Designing an antibody Fv against a Pedobacter immunity protein 35 domain-containing protein

The target sequence, which may be one domain of this protein: MRQLDLVTEELEAYLNEKYKYVDDSLVVLSDDTIDRGQYWLFFYINRKYLETNDLSDIIVGNAPIIINKLTGEKHTTGTVYSIEYYMNEYEKKLMR

The starting antibody Fv: VH: EVQLQESGPSLVKPSQTLSLTCSVTGDSITSGSWSWIRKFPGNKLEYMGYIESKGKTFYHPSLKSRISITRDTSKNQHYLQLSSVTTEDTATYYCANRALSYWGEGTLVTVSA VL: DIVLTQSPATLSVTPGDSVSLSCRASQSIFFRLHWYQQKSHESPRLLIKYISILHSGIPSRFSGSGSGTDFTLSINSVETEDFGMYFCQQRLLKPYTFGGGTKLEIK

Here is the predicted structure of the unmutated complex.
């Protein structure tokens, strides 16, 4: 089992620990994960939306999650700016 | 590295069932979701459907009565079956993951009497 | 179904030119727009996901922009290896759909 697979499973469990909705759960979209060398960026969505195919069921505020490969530290991005903006800001911090 | 390879017949007669196999190497099919795409003459692409890591399927509505996507986790393969084919099903068929970051080489299937 | 309209259908250029390819969605797809390249006799490959994020191994001369319903793939200084078909794709609502494609060809 690859390191990415273990990190993905742990992230999904982490997200679902906090997500308390009846008959719904969060799913990491592992096919969409971005690898930037020093970190991964993960996308996630709710199961209900995937199954109903109805925009009214989609969760909001599900900003992509960055995980540093060396430290395992989680960093939640945001929804105000582009995904690329948050990735660039994170990379600047890595360069300090 | 994940690699995908389609296999199956290149010629199928109308009314028969088209059956294709996708062999996956470099990753377990239980760790991702896997899809079938076809490209018609004239460069039109159609996302036919996918099967999730836990086995649930999602199909294009126009194909729902004729399509089946299945898998064999012990062989690390997933399969396309398309029943009652017509000449309009002539296309190049690709297997891929759900997000289309990995593609098979494609196989041309001609439906002809 | 969400319809993606790509324009132009064909774009003839000389290597070294910079070009932009358009994709327009029939309704807002937010940021869930992806771009693929298919060269002659090859399988499609992913170029860009989520409007602007280059897939691993894709040259930096490719870039994407846009939002909502209007999206652009840009190639800065086209190289001979770039000729072929380009498709946009949405994965907001099933069925997931592709645009009709733009053929990039040598002038």
């Amino acid at each position: 089992m690859r390191q990415l697979d273990l990190v993905t499973e742990e992230l999904e469990a982490y997200l679902n620990e906090k997500y308390k909705y009846v008959d719904d759960s969060l799913v990491v979209l592992s096919d969409d994960t971005i690898d930037r060398g020093q970190y991964w960026l993960f996308f996630y969505i709710n199961r209900k939306y995937l199954e109903t195919n109805d925009l009214s069921d989609i969760i909001v505020g599900n900003a992509p999650i960055i995980i540093n490969k060396l430290t395992g530290e989680k960093h939640t991005t945001g929804t105000v700016y582009s995904i690329e903006y948050y990735m660039n800001e994170y990379e600047k911090k890595l360069m300090r | 590295e994940v690699q995908l390879q389609e296999s199956g017949p290149s010629l199928v007669k109308p009314s028969q069932t088209l059956s294709l196999t996708c062999s996956v190497t470099g990753d377990s099919i239980t760790s991702g979701s896997w899809s079938w795409i076809r490209k018609f003459p004239g460069n039109k692409l159609e996302y036919m459907g996918y099967i999730e890591s836990k086995g649930k399927t999602f199909y294009h509505p126009s194909l729902k009565s004729r399509i089946s996507i299945t898998r064999d986790t012990s062989k690390n393969q997933h399969y396309l079956q398309l029943s009652s084919v017509t000449t309009e099903d002539t296309a190049t068929y690709y297997c891929a993951n759900r997000a289309l970051s990995y593609w098979g080489e494609g196989t041309l299937v001609t439906v002809s009497a | 179904d969400i319809v993606l309209t790509q324009s132009p259908a064909t774009l003839s250029v000389t290597p070294g030119d910079s070009v932009s390819l358009s994709c327009r969605a029939s309704q807002s797809i937010f940021f869930r727009l992806h771009w693929y390249q298919q060269k002659s006799h090859e399988s499609p490959r992913l170029l860009i996901k989520y409007i602007s994020i280059l897939h691993s191994g894709i040259p930096s001369r490719f870039s994407g922009s846009g939002s909502g319903t209007d999206f652009t793939l840009s190639i800065n200084s086209v190289e001979t290896e770039d000729f072929g078909m380009y498709f946009c794709q949405q994965r907001l609502l099933k069925p997931y759909t592709f645009g009709g494609g733009t053929k990039l060809e040598i002038k």

At the site, the target's acidic D31 and D32 lie in a helix near a hydrophobic patch formed by I34, F43 and I83. Target Y49, N53 and L55 offer a further surface to light CDR-L3. Antibody residues are marked heavy or light, and numbering is sequential along each chain.

Each trial alters the parent sequence, meaning the best design so far. All structures and binding outcomes here are computed predictions, not measurements.

1. How does heavy A99N/light L92I rate as a change to binding? Result: Neutral, by prediction. In CDR-H3, heavy N99 trades alanine's packing on target D31 for a hydrogen bond to its backbone. In CDR-L3, light I92 keeps target Y49 and L55 and adds I58. Two salt bridges disappear elsewhere, perhaps offsetting the gains, and the parent sequence stays.

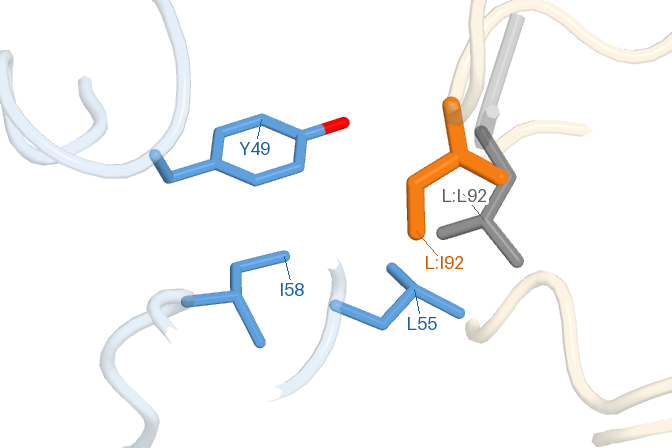
Light L92I beside target Y49, L55 and I58, with the old side chain gray, the new one orange and target residues blue. Throughout, dashed lines are the polar contacts of just the one model drawn; only those that persist from model to model count as bonds in the text.

2. What is the predicted effect of heavy A99H/light I53L on binding? Result: Strongly negative. Heavy H99 reaches target L29 and D32 as well as D31, and light L53 in CDR-L2 adds target E84. However, light F31 and Y50 both lose target I83, and heavy R98 loses its salt bridge to target D32. The new contacts may displace more useful ones.

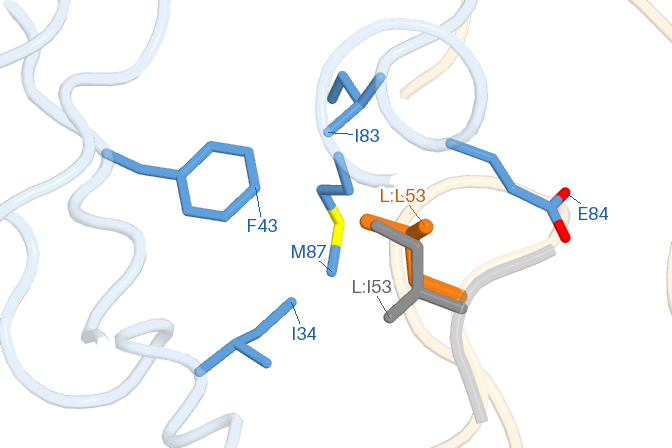
Light I53L with target I34, F43, I83, E84 and M87.

3. True or false: light Y50A strengthens binding? Result: False; predicted binding is far weaker. This CDR-L2 tyrosine hydrogen-bonds to target D32 and rests against D32, F43 and I83. The alanine variant cannot be placed reliably, probably because a methyl group cannot fill the ring's space.

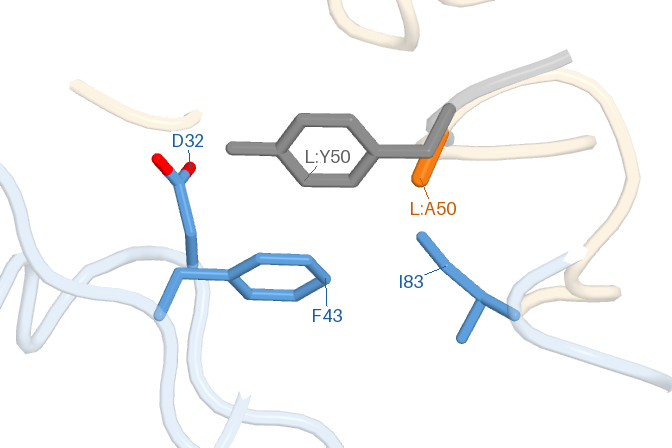
Light Y50A with target D32, F43 and I83.

4. How does heavy A99K/light K94R rate? Result: Very harmful, as modelled. In the parent sequence, heavy A99 sits against target D31, and light K94 in CDR-L3 hydrogen-bonds to target L50 and N53. Both side chains grow, but without a dependable structure, crowding is only a guess.

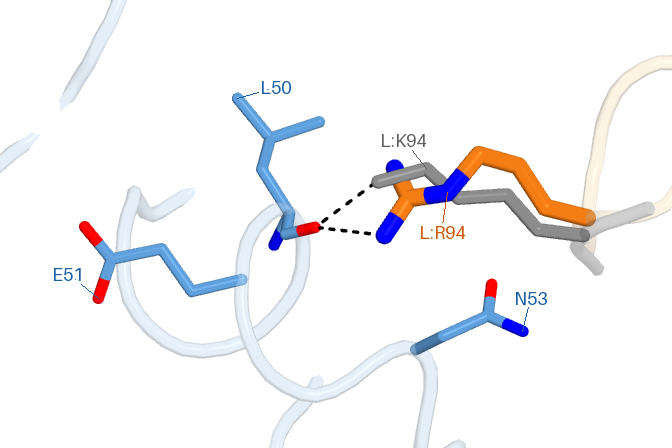
Light K94R with target L50, E51 and N53.

5. What effect does heavy S33H/heavy R98Y have? Result: Sharply negative, by prediction. Heavy S33 in CDR-H1 grazes target D31, while heavy R98 in CDR-H3 forms salt bridges with target D31 and D32. Two new rings may be too much here, but the complex is too uncertain to show which is responsible.

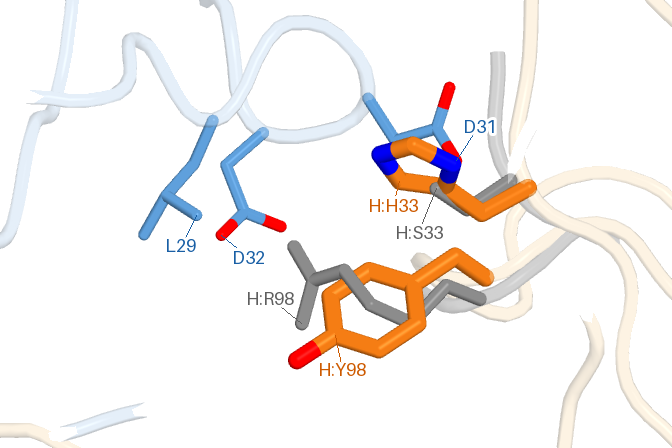
Heavy R98Y/heavy S33H with target L29, D31 and D32.

6. True or false: heavy G32A/heavy A99L improves binding? Result: False; computed binding falls steeply. Heavy G32 in CDR-H1 brushes target D31, which heavy A99 also contacts. Extra nonpolar bulk may suit this aspartate poorly, though no trustworthy structure emerges to confirm it.

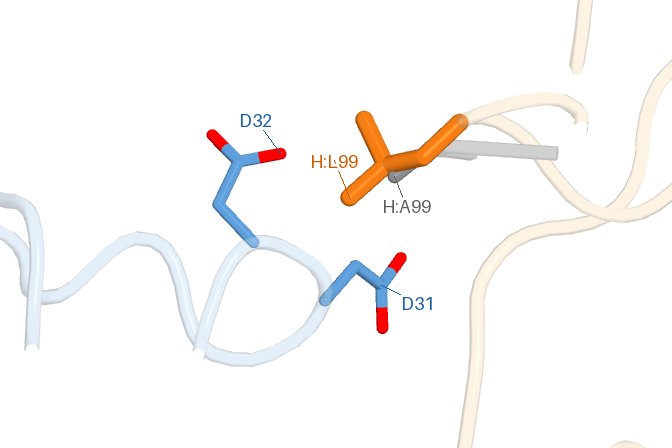
Heavy A99L with target D31 and D32.

7. How would you rate heavy S101R/light L93V? Result: Very harmful, by prediction. Heavy S101 in CDR-H3 has no lasting target contact, whereas light L93 in CDR-L3 lies against target N53 and L55. The shorter valine may lose that fit, or the arginine may disturb its loop; the new arrangement is unresolved.

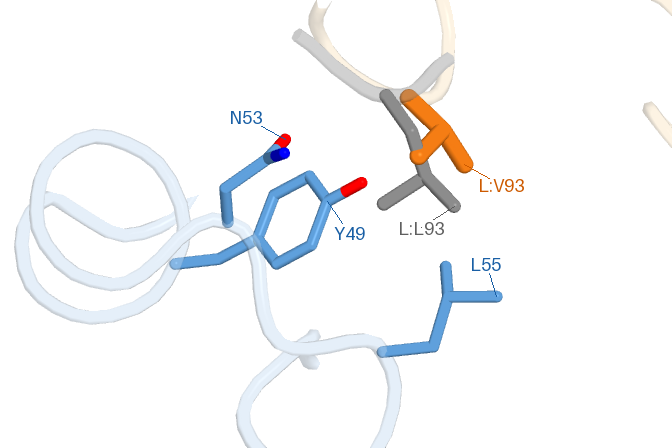
Light L93V with target Y49, N53 and L55.

8. What does light I53Q do to predicted binding? Result: The effect is strongly negative. Isoleucine packs against target I34 and I83, while glutamine keeps I34 but exchanges I83 for M87. Light K49 gains a hydrogen bond to the backbone of target T33, which apparently cannot compensate for a polar amide on a hydrophobic patch.

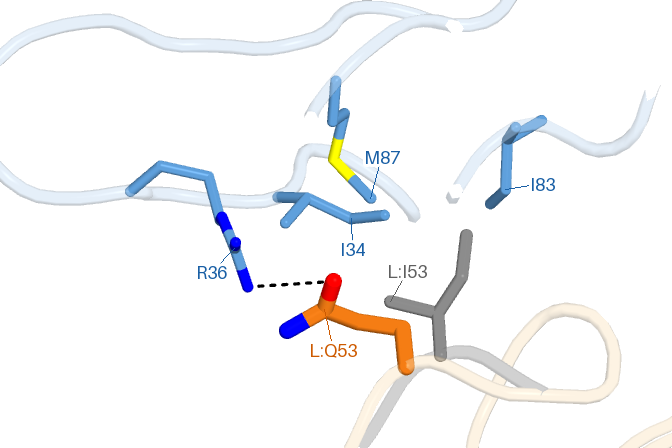
Light I53Q with target I34, R36, I83 and M87.

9. True or false: light I29V/light I51V strengthens binding? Result: True, predicted binding improves, and both replacements enter the parent sequence. Neither position, in CDR-L1 and CDR-L2 respectively, holds a steady target contact before or after, and light F31 loses its packing on target I83. The contacts do not explain the gain.

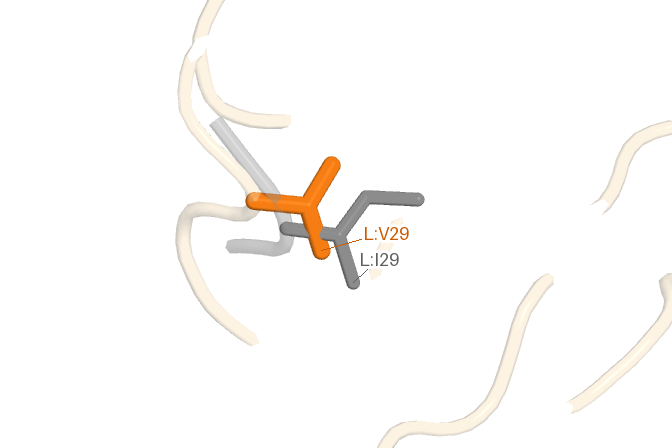
Light I29V, with no target residue close enough to draw.

10. How does heavy F58W/light Y50F rate? Result: Neutral, as modelled, so neither is kept. Heavy position 58 in CDR-H2 loses its faint contact with target L50 and E51. Light F50 gives up the hydrogen bond to target D32 but still covers D32, F43 and I83. Set beside trial 3, this suggests that the ring matters more than the hydroxyl.

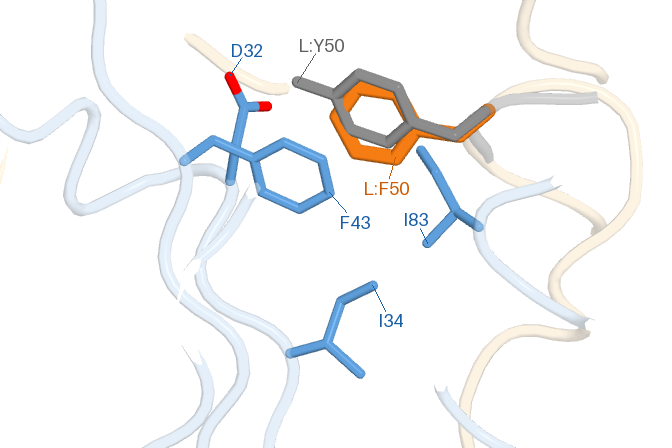
Light Y50F with target D32, I34, F43 and I83.

11. What is the effect of heavy S31A/light L93R? Result: Strongly negative, by prediction, with no reliable placement. Heavy S31 in CDR-H1 only skims target R2 and S30. Charging the light-chain position that meets target N53 and L55 seems the likelier cause, although the pair leaves this open.

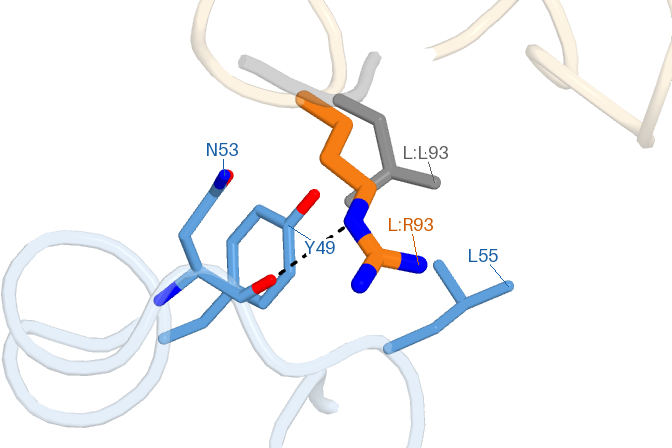
Light L93R with target Y49, N53 and L55.

12. True or false: heavy S33D/light F31Y strengthens binding? Result: False; predicted binding is essentially unchanged, and the parent sequence stays. Heavy D33 loses a backbone hydrogen bond to target D31 and puts a like charge beside it. In CDR-L1, light position 31 shifts from target S82 to F43 and I83. Better packing may balance the repulsion.

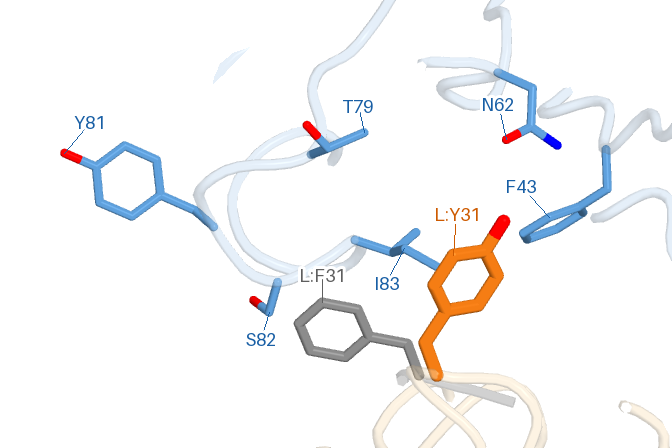
Light F31Y with target F43, N62, T79, Y81, S82 and I83.

13. How would you rate heavy A99E? Result: Very harmful, as computed. Glutamate presses its negative charge against target D31 and D32. Heavy R98 loses its salt bridge to target D32, and light Y50 loses target I83. Repulsion and bulk probably both contribute.

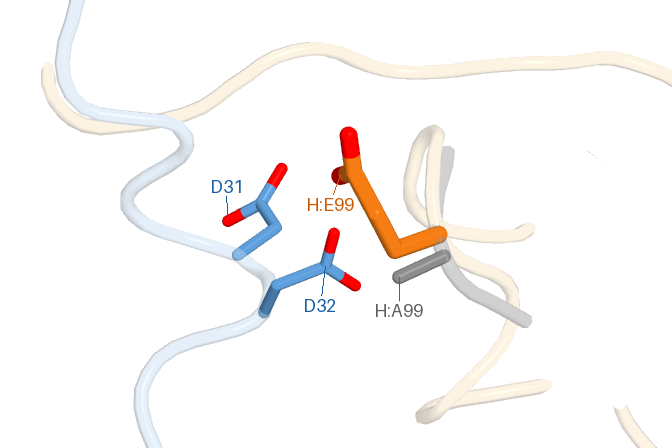
Heavy A99E with target D31 and D32.

14. What is the predicted effect of heavy S53R/light L92I? Result: Positive. Both join the parent sequence. In CDR-H2, where serine has no steady contact, heavy R53 hydrogen-bonds to target S30 and forms a salt bridge with D31. It also nears the positive target R2, and salt bridges to target R47 and E51 disappear. Light I92 keeps its backbone bond to target Y49 and shifts from L55 to I58. Since light L92I also appears in the neutral trial 1, the arginine is a plausible but unproven source of the gain.

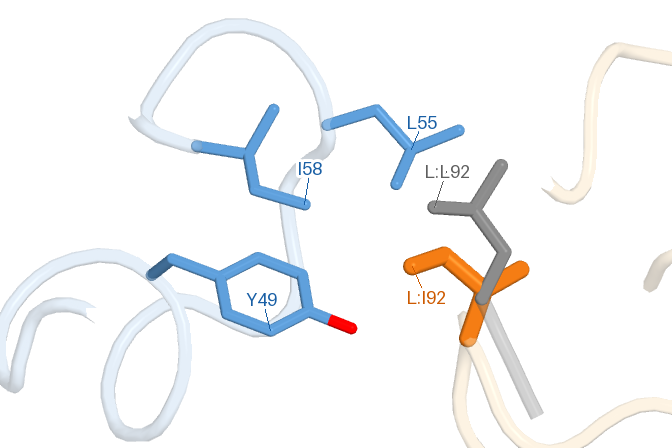
Light L92I with target Y49, L55 and I58.

15. True or false: light Y50K/light S52R improves binding? Result: False; modelled binding is much weaker, and the complex is uncertain. Lysine removes the ring that covers target F43 and I83, while arginine replaces a CDR-L2 serine that just reaches target S82 and E84. Nearby acids apparently cannot make two positive charges worth the lost packing.

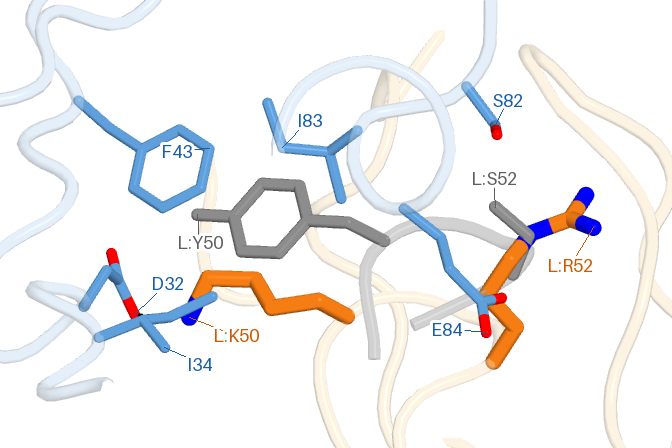
Light Y50K/light S52R with target D32, I34, F43, S82, I83 and E84.

16. How does heavy R98F rate? Result: Beneficial, by prediction, and it enters the parent sequence. Phenylalanine gives up the salt bridges to target D31 and D32 but still packs against D31, and light R91 gains a salt bridge to target D32. With heavy R53 already pairing with target D31, a charge here may be redundant. The tyrosine in trial 5 differs in its hydroxyl, its accompanying replacement and the absence of heavy R53.

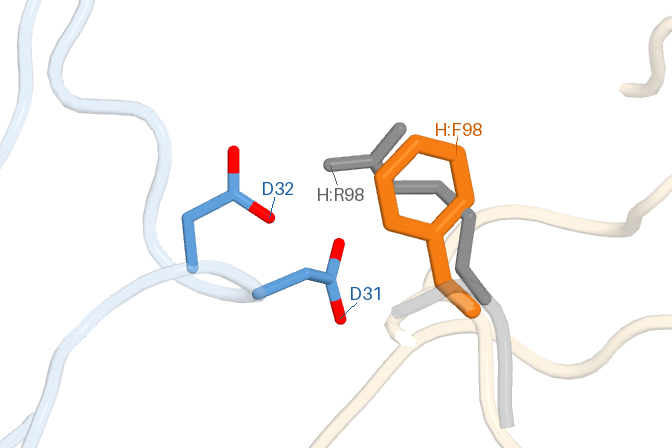
Heavy R98F with target D31 and D32.

17. What is the effect of heavy S33E? Result: Strongly negative, as predicted. Serine makes backbone and side-chain hydrogen bonds to target D31, which glutamate hardly touches. Light F30 and I92 lose target I58, and restored salt bridges to target R2, R47 and E51 do not make up the difference. Since aspartate is tolerated in trial 12, length or the changed surroundings may matter alongside charge.

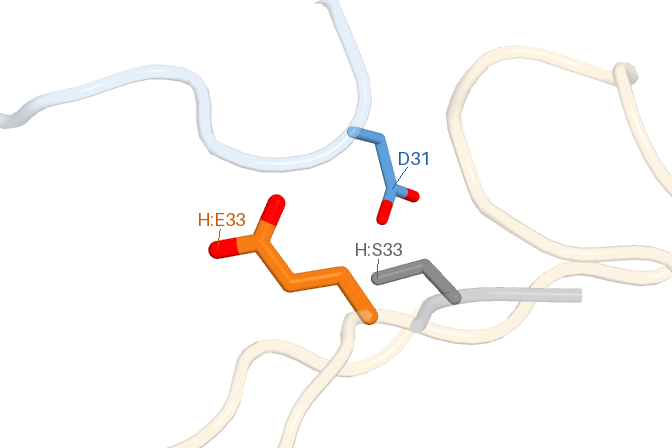
Heavy S33E with target D31.

The best design comes from trial 16. It carries heavy S53R/heavy R98F and light I29V/light I51V/light L92I, and is predicted to bind far better than the start, with a confidently modelled interface.

Its sequence: VH: EVQLQESGPSLVKPSQTLSLTCSVTGDSITSGSWSWIRKFPGNKLEYMGYIERKGKTFYHPSLKSRISITRDTSKNQHYLQLSSVTTEDTATYYCANFALSYWGEGTLVTVSA VL: DIVLTQSPATLSVTPGDSVSLSCRASQSVFFRLHWYQQKSHESPRLLIKYVSILHSGIPSRFSGSGSGTDFTLSINSVETEDFGMYFCQQRILKPYTFGGGTKLEIK

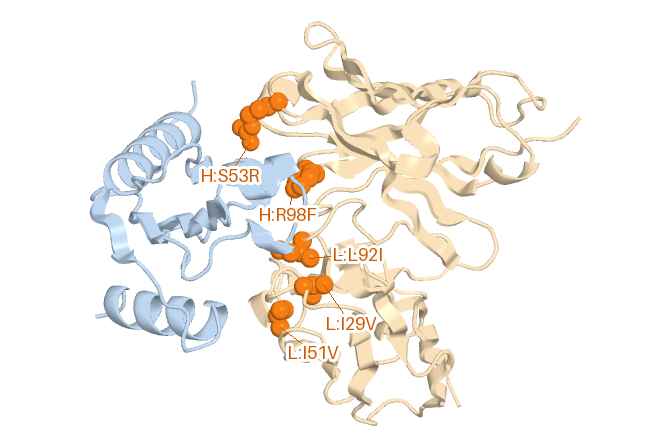
The final complex, with the target pale blue, the antibody pale orange and side chains that differ from the start as orange spheres.

Around target D31 and D32, the predictions favor well-placed positive charges: heavy R53 for the first aspartate, and light R32 and R91 for the second. With those present, they prefer phenylalanine to arginine at heavy 98. They also favor small neighbours, a hydrogen-bonding serine at heavy 33 and alanine at heavy 99. Aspartate and asparagine, respectively, are tolerated in paired trials, but glutamate is one to avoid at both, and designs with histidine, lysine or leucine at heavy 99 fare badly.

On the patch of target I34, F43 and I83, the predictions favor an aromatic ring at light 50 and isoleucine at light 53, and they penalize removing that ring or making the isoleucine polar. Along target Y49, N53, L55 and I58, they favor aliphatic packing from light I92 and L93 and backbone hydrogen bonds from light I92 and K94, though all evidence there comes from paired replacements. The valines at light 29 and 51 are favored together, for reasons the contacts do not reveal.